A glutamate sits among other acids on a helix of our target, a phosphohydrolase from Actinomycetota. Next to this acidic stretch lie loops bearing prolines and phenylalanines, and our binder, a nanobody, reaches across both surfaces.

Here is the target: MAQRGELERGLPDRILEQFGHLRDDYGGFPVDRLEHSLQTATRAERDGRDDEYVLCALVHDIGDPLTPYNHPDVAAAILKPFVSEANHWMVEKHGIFQGYYFWHHLGMDRNTRDMFAGHGFYDRTEEFCAEYDGPAFDPSYDSNPLDHYLPLIREVFGTSPWKPEPPGQAP

Here is the starting nanobody: DVQLVESGGGVVQPGGSLRLSCVASGYTFSDYNFGWYRQAPGKEREKVAHILSTGFAIYADSAKGRFTISRDESKNTVYLQMNSLRPEDTAAYYCRAVGQFDVPEYWGQGTLVTVSS

Modelled complex:
């Protein structure tokens, strides 16, 4: 019989491997995507955010070698079994909220996030982008190294994430 | 470079009020998000409130309902109105400026708030 436990146990190492693919991928920014991910997590951690929030900050762009629009859904899907609804939504929508800070320079509507005005997770997602994601391109910032986050990655992705749902609820 | 100077700290009795000011000097006050942080003796620095360039304000749970952050673009000043002060609010209070993209963060030198009878 195939062992689901083997696949689940390998997840932390597969996540770590993806951070390796972000190294040296600048995409026109002053830091590579690995540094951006580390800086976002470091800023959140130093601001006293809890470990789950810091993990979300670390992972939020993990599948983003191509464009910012393609990757919030990927990161959110990876995180969904492991994190709260509030944190999942924050990662899922962060691209739209981040757009407030630069989409107008691209001829796009910076206020697209206004479609979520009044949503219960609006404020936390605005805060994430304004305080942690958007500033995380400073090449002089003293970010924690990836090794600093290994225990967190292993704890979250190495533990069964099963959250109860009725077995008879098909899509 | 951005420089931040806090003022308005002092000694106040429980239940009293103080208004902290953070005067920013630099080229583009309107481009920054600002925050107030505090550090009590022997404790880690913690966020109290922040205000975005849009005027949007967010508060730590310890500050909600008692503190109000605001910004005055004409004076390049950020305020923290602190009401219903408690002894546990005793700390050094610091102003922080955060820009977007590659702009460094800036911190003030702090202003001391003491709440005691």
């Amino acid at each position: 019989m195939a062992q689901r436990g083997e696949l689940e146990r390998g997840l932390p190492d597969r996540i770590l491997e993806q951070f390796g693919h972000l190294r040296d991928d600048y995409g026109g920014f002053p830091v590579d995507r690995l540094e951006h991910s580390l800086q976002t997590a470091t800023r959140a951690e130093r601001d006293g955010r809890d470990d789950e929030y810091v993990l979300c900050a670390l992972v939020h762009d993990i599948g983003d070698p191509l464009t910012p629009y393609n990757h919030p859904d990927v990161a959110a899907a990876i995180l969904k079994p492991f994190v709260s609804e509030a944190n999942h939504w924050m990662v899922e929508k962060h691209g739209i909220f981040q757009g407030y800070y630069f989409w107008h320079h691209l001829g796009m509507d910076r206020n697209t996030r206004d479609m979520f005005a009044g949503h219960g997770f609006y404020d936390r997602t605005e805060e994430f982008c304004a305080e942690y994601d958007g500033p995380a391109f400073d090449p002089s910032y003293d970010s924690n190294p990836l090794d600093h986050y290994l225990p967190l990655i292993r704890e979250v992705f190495g533990t069964s994430p099963w959250k109860p749902e009725p077995p008879g609820q098909a899509p | 470079d951005v420089q931040l100077v806090e003022s308005g700290g002092g000694v106040v009795q429980p239940g009293g009020s103080l208004r902290l000011s953070c005067v920013a000097s630099g080229y583009t006050f309107s481009d920054y998000n600002f925050g107030w942080y505090r550090q009590a003796p022997g404790k880690e620095r913690e966020k109290v409130a922040h205000i975005l360039s849009t005027g949007f304000a967010i508060y730590a749970d310890s500050a909600k309902g008692r503190f109000t952050i605001s910004r005055d673009e004409s004076k390049n000043t950020v305020y923290l109105q602190m009401n219903s002060l408690r002894p546990e609010d005793t700390a050094a209070y610091y102003c922080r400026a955060v820009g977007q993209f590659d702009v460094p963060e800036y911190w003030g030198q702090g202003t001391l708030v003491t709440v005691s009878s």

That glutamate is the target's Glu131. We number the nanobody sequentially along its chain, without an antibody scheme. Every structure and binding outcome here is a prediction, with no affinity measurement behind it. Each mutant is built on, and compared with, the best design so far, which we call the incumbent.

## Mutant 1

We begin with p.Phe56Ser, p.Gln100Ala and p.Phe101Tyr in the nanobody, and predicted affinity falls sharply. Originally, Phe56 in CDR2 rests against target Asp123. In CDR3, Gln100 hydrogen-bonds to the backbone of target Ala130, and Phe101 nestles against target Phe29, Pro30 and Phe137. The mutant cannot be placed reliably, and we cannot single out one mutation.

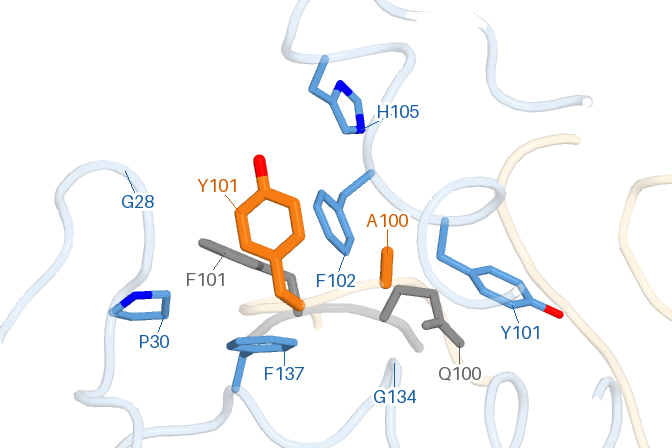
Here are p.Phe101Tyr and p.Gln100Ala, old side chains gray and new ones orange, with target residues including Pro30, Tyr101 and Phe137 in blue. These views use one predicted model apiece and draw its polar contacts as dashes; the text goes by what most predictions agree on, which may be fewer bonds.

## Mutant 2

With p.Val98His, predicted affinity rises. This CDR3 valine touches only target Pro135. Histidine keeps that contact and adds a hydrogen bond to target Glu131, so a polar ring probably suits this border between proline and acid. We carry His98 forward.

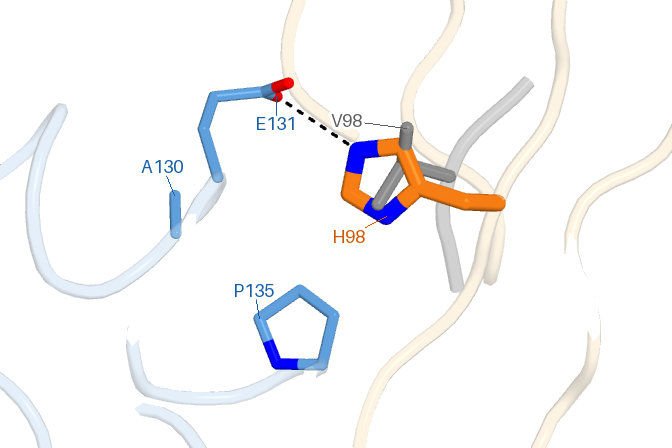
We see p.Val98His with target Ala130, Glu131 and Pro135.

## Mutant 3

Combining p.Ile58Leu, p.Gly99Asn and p.Glu105Met brings a large predicted loss. In the incumbent, Ile58 of CDR2 lies against target Glu127, while Gly99 and Glu105 of CDR3 only graze the target. Glycine might permit a particular loop shape, but without a dependable model the cause stays open.

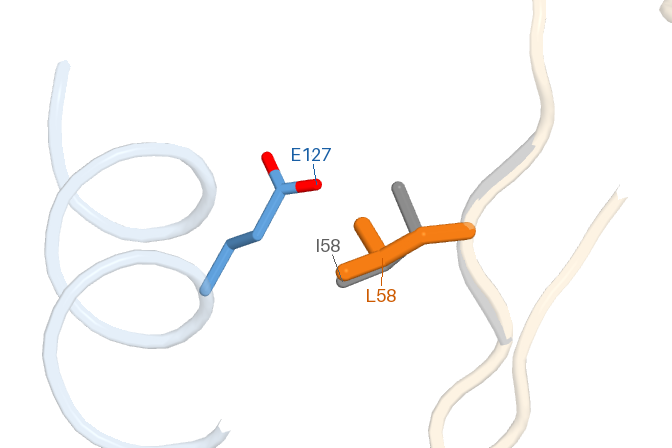
Laid onto the earlier pose, p.Ile58Leu appears with target Glu127.

## Mutant 4

The mutation p.Gln100Val is strongly disfavored by the calculation. Besides bonding to the target backbone, glutamine fits against target Tyr101, Gly134 and Pro135. No convincing complex emerges with valine, which plausibly suffers from being short, branched and unable to make that side-chain hydrogen bond.

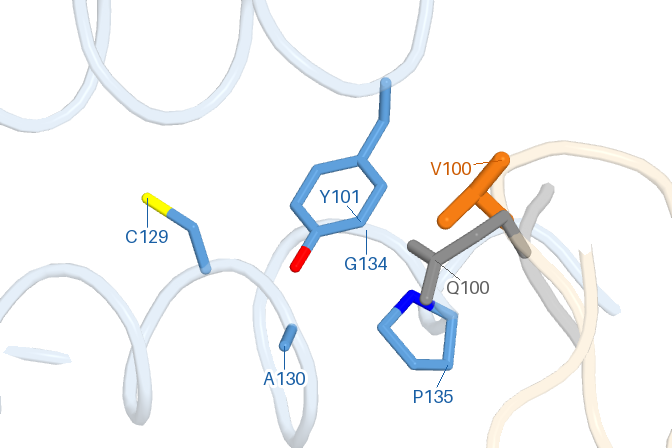
Target Tyr101, Ala130, Gly134 and Pro135 accompany p.Gln100Val.

## Mutant 5

Next, p.Ile58Tyr gives a predicted gain. Where isoleucine touches target Glu127, tyrosine leans on target Arg49 and hydrogen-bonds to the backbone of target Asp47. The whole pose shifts: framework Lys47 gains a salt bridge to target Glu131, while the nanobody's Asn33 and Tyr37 lose hydrogen bonds. The benefit may therefore extend beyond tyrosine's own contacts. This becomes the incumbent.

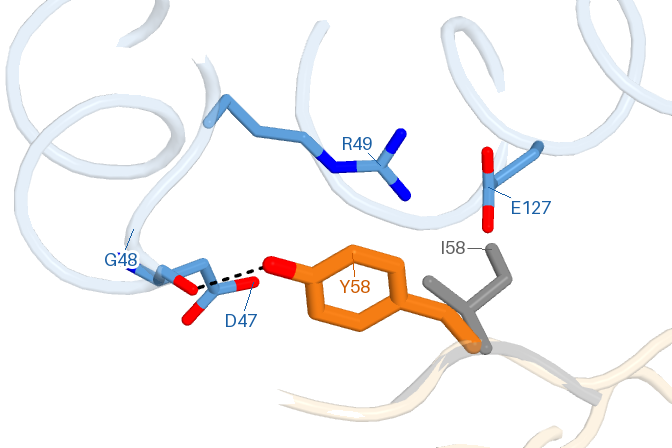
With the old binder laid onto the new pose, p.Ile58Tyr appears with target Asp47, Arg49 and Glu127.

## Mutant 6

Reverse a charge with p.Arg96Glu, and predicted binding is much weaker. Arg96 in CDR3 sits near target Arg43, so an acid looks helpful, yet no trustworthy pose results. Perhaps target Glu131, which pairs with this arginine in the starting design, repels the new glutamate.

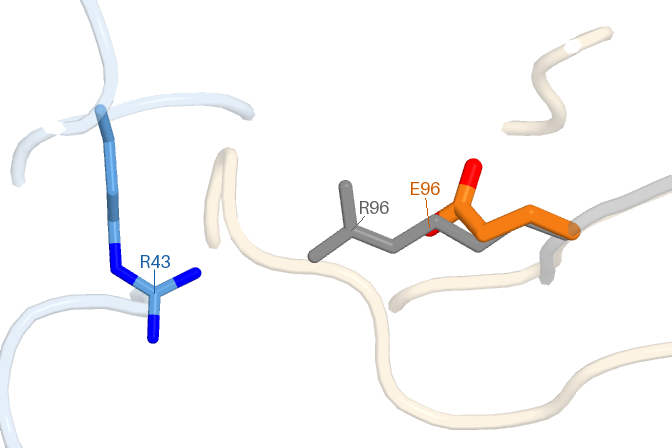
On the earlier pose, we see p.Arg96Glu with target Arg43.

## Mutant 7

With p.Leu52Lys, p.Thr54Lys and p.Tyr58Phe, all in CDR2, predicted affinity decreases steeply. We replace a leucine lying against target Glu126 and Glu127, a threonine skimming target Asp123, and the hydrogen-bonding tyrosine. The new arrangement is uncertain, but adding positive charge near acids is evidently no guarantee.

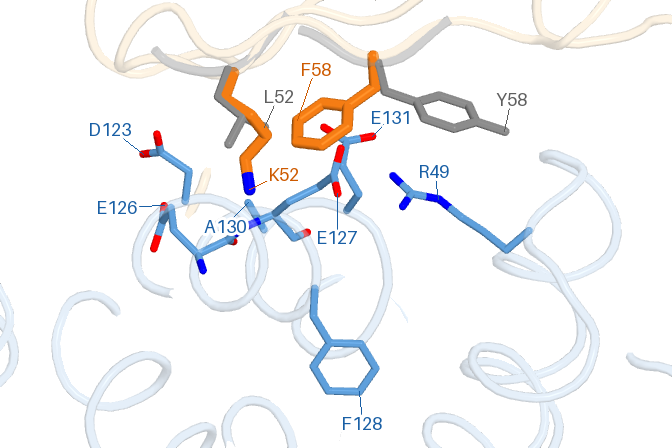
The earlier pose carries p.Leu52Lys and p.Tyr58Phe, with target Arg49, Glu126 and Glu127.

## Mutant 8

Together, p.Phe56Lys, p.Tyr58Phe and p.Phe101Tyr are favored by the calculation. Lys56 trades ring contacts with target Asp123 and Glu127 for salt bridges to Asp123 and Glu126. Phe58 leaves target Asp47 and Arg49 to lie along Asp123 and Glu127. The nanobody's Tyr101 still meets target Phe29 and Phe137, and recovers the starting design's contact with Pro30 and backbone bonds to Gly134 and Phe137.

The nanobody's Asn33 and Tyr37 regain their hydrogen bonds too. Charge pairing plausibly helps, though no mutation is isolated, and two have already appeared in losing combinations. All three go forward.

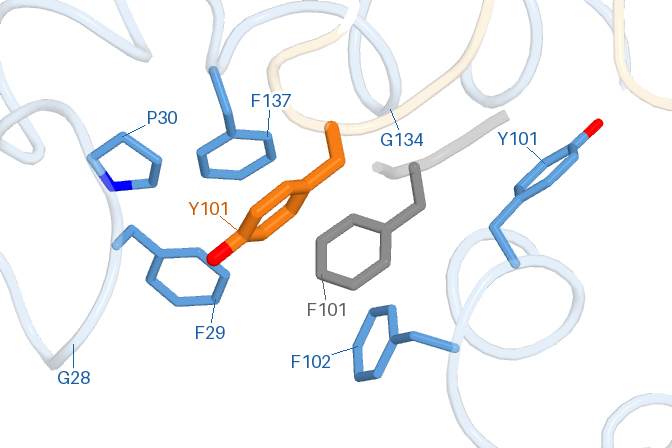
This view shows p.Phe101Tyr with target Phe29, Pro30, Gly134 and Phe137.

## Mutant 9

In CDR1, p.Asn33Gly produces a large predicted loss. Asparagine hydrogen-bonds to target Glu131 and the Ala130 backbone, whereas glycine holds no lasting contact. A new salt bridge from nanobody Glu105 to target Arg43 apparently cannot make up for the missing amide.

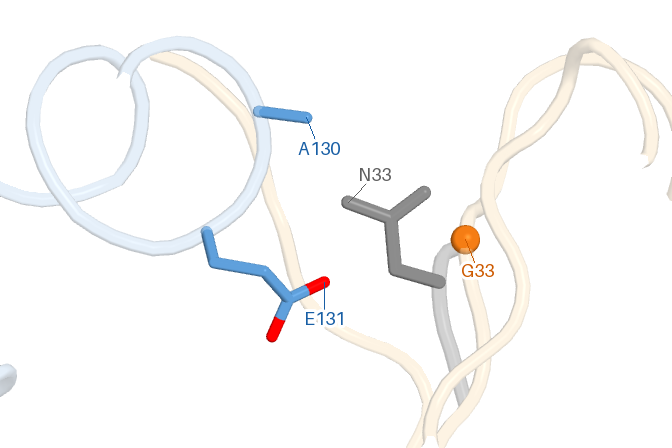
Target Ala130 and Glu131 are drawn with p.Asn33Gly.

## Mutant 10

After p.Arg96Gly, predicted affinity falls a long way. In this incumbent, Arg96 forms a salt bridge with target Glu131. The mutant has no reliable placement, but both replacements of this arginine suggest that its charge is worth having despite target Arg43 nearby.

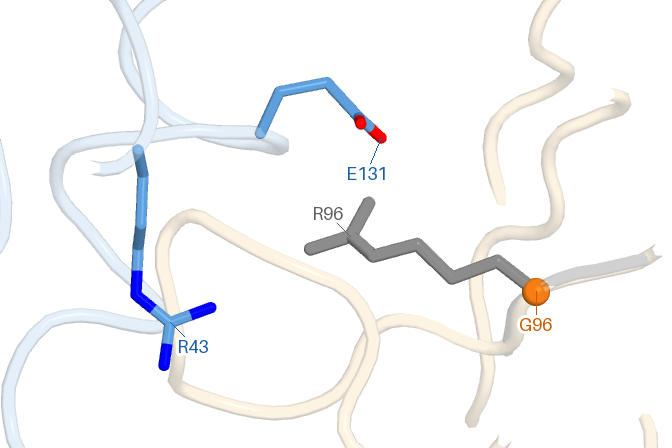
Here p.Arg96Gly is laid onto the earlier pose, with target Arg43 and Glu131.

## Mutant 11

For p.His50Tyr in CDR2, predicted binding is far weaker. Both rings hydrogen-bond to target Glu127 and press against Glu127 and Glu131, so the contacts do not explain this result.

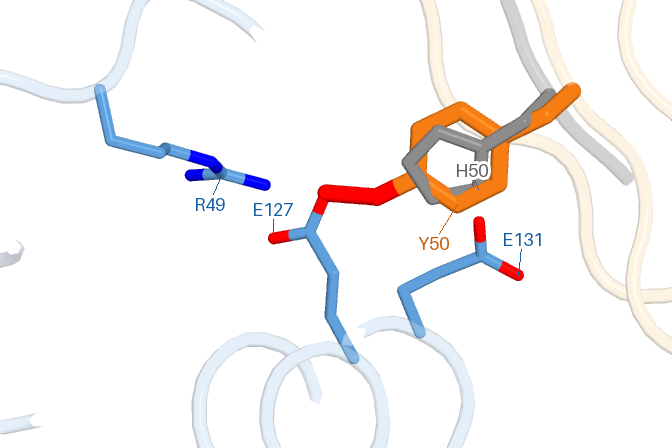
We see p.His50Tyr with target Arg49, Glu127 and Glu131.

## Mutant 12

The mutation p.Thr54Ser leaves predicted affinity essentially unchanged. Threonine's contact with target Tyr100 gives way to a hydrogen bond with target Glu126, while nanobody Asn33 loses its bond to target Glu131. These changes may roughly cancel, and the incumbent stays.

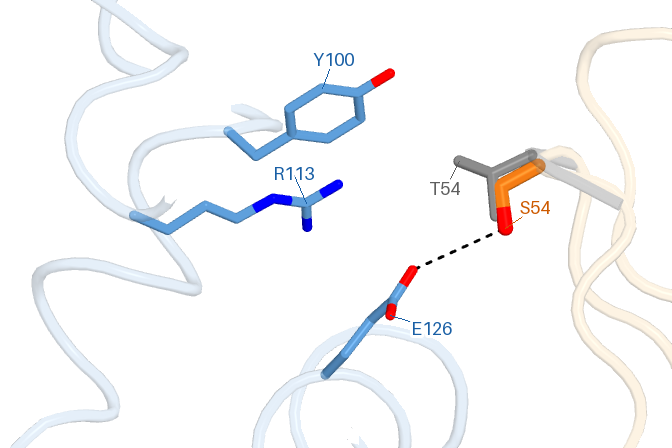
Target Tyr100, Arg113 and Glu126 appear with p.Thr54Ser.

## Mutant 13

With p.Gln100Pro, predicted affinity decreases. Proline still touches target Tyr101, but gives up target Gly134, Pro135 and the Ala130 backbone bond. Again glutamine's reach and amide seem to matter, though the contacts do not tell us why this setback is milder than valine's.

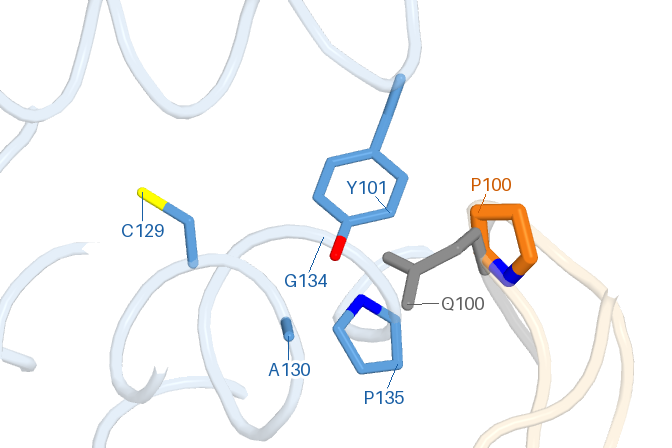
Here is p.Gln100Pro with target Tyr101, Ala130 and Pro135.

## Mutant 14

In CDR3, p.Pro104Asp is heavily disfavored by the calculation. Proline only brushes target Asp138 and Ser140, and aspartate finds no stable partner. Nearby contacts rearrange, with nanobody Tyr101 gaining a hydrogen bond to target Gln98 but losing its backbone bond to target Phe137. Proline may brace the loop, and an acid may be unwelcome near target Asp138.

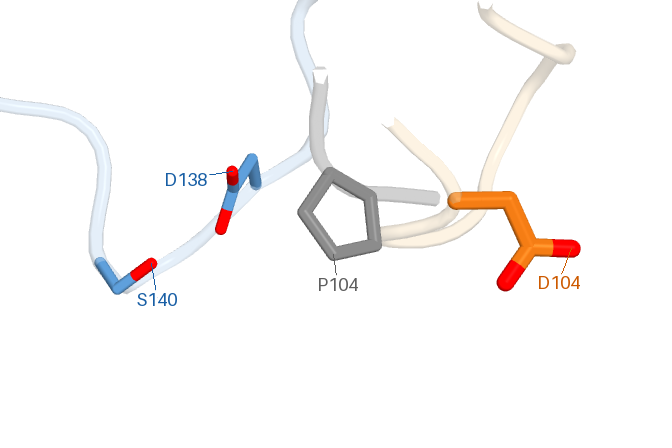
Target Asp138 and Ser140 accompany p.Pro104Asp.

## Mutant 15

Introduce p.His50Asp, and predicted affinity falls sharply. Histidine lies against target Glu127 and Glu131, so aspartate would face two like charges. Repulsion is a reasonable inference, although we have no credible pose, and it would not explain the tyrosine result.

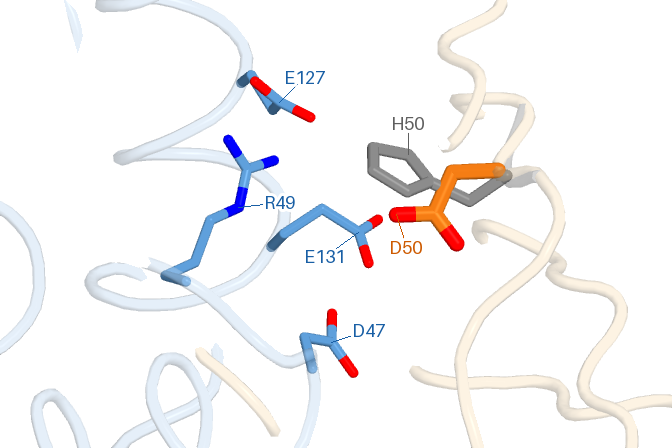
On the earlier pose, p.His50Asp appears with target Asp47, Glu127 and Glu131.

## Mutant 16

The combination of p.His50Arg, p.Tyr101His and p.Pro104Ser makes predicted binding much weaker. It alters the histidine facing the acidic helix, the ring meeting the target's phenylalanines, and the CDR3 proline all at once. The complex cannot be modelled with confidence, and we cannot apportion the loss.

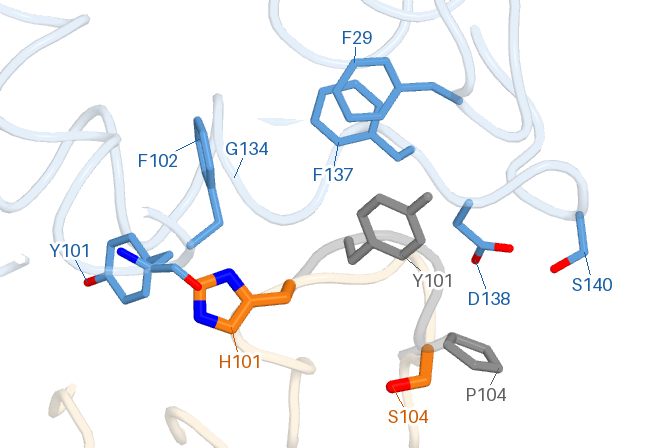
The earlier pose carries p.Tyr101His and p.Pro104Ser, with target Phe29, Phe137 and Asp138.

## Mutant 17

From p.Leu52Asn we get a predicted loss. Leucine fits against target Glu126, Ala130 and Glu131, while asparagine makes only glancing contacts. Even glutamates have nonpolar stems, which leucine probably covers better.

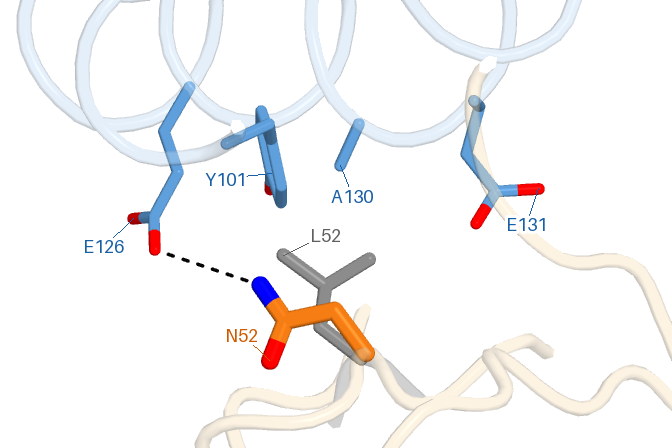
This is p.Leu52Asn with target Tyr101, Glu126, Ala130 and Glu131.

## What the predictions favor

Our best design overall is mutant 8: DVQLVESGGGVVQPGGSLRLSCVASGYTFSDYNFGWYRQAPGKEREKVAHILSTGKAFYADSAKGRFTISRDESKNTVYLQMNSLRPEDTAAYYCRAHGQYDVPEYWGQGTLVTVSS

It differs from the start by p.Phe56Lys, p.Ile58Phe, p.Val98His and p.Phe101Tyr. Its predicted binding is far stronger, and its interface is modelled with confidence.

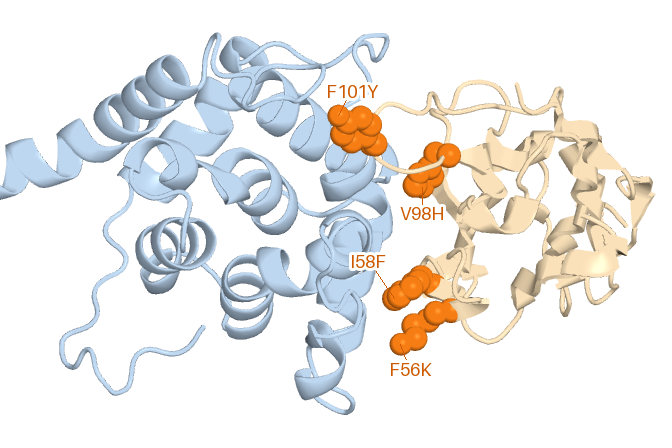
The final complex shows the target pale blue and the binder pale orange, with side chains changed from the start as orange spheres.

So what does this target want? Along its acidic helix, the predictions favor well-placed hydrogen-bond donors and positive charges. The nanobody's Asn33, Arg96 and His98 converge on target Glu131, its His50 meets target Glu127, and its Lys56 pairs with target Asp123 and Glu126. Its Leu52 and Phe58 supply nonpolar cover. Framework Tyr37 and Lys47 hold target Asp47, though neither is tested by mutation.

Toward the target's loops, the predictions favor glutamine at nanobody position 100, reaching the target backbone, and phenylalanine or tyrosine at 101, lying against hydrophobic rings. Remember that the nanobody's Lys56, Phe58 and Tyr101 are supported only as a set, while position 54 accepts threonine or serine.

Finally, the predictions argue against acids at nanobody positions 50, 96 and 104, against tyrosine at 50, and against shortening the side chains at 33, 52, 96 and 100.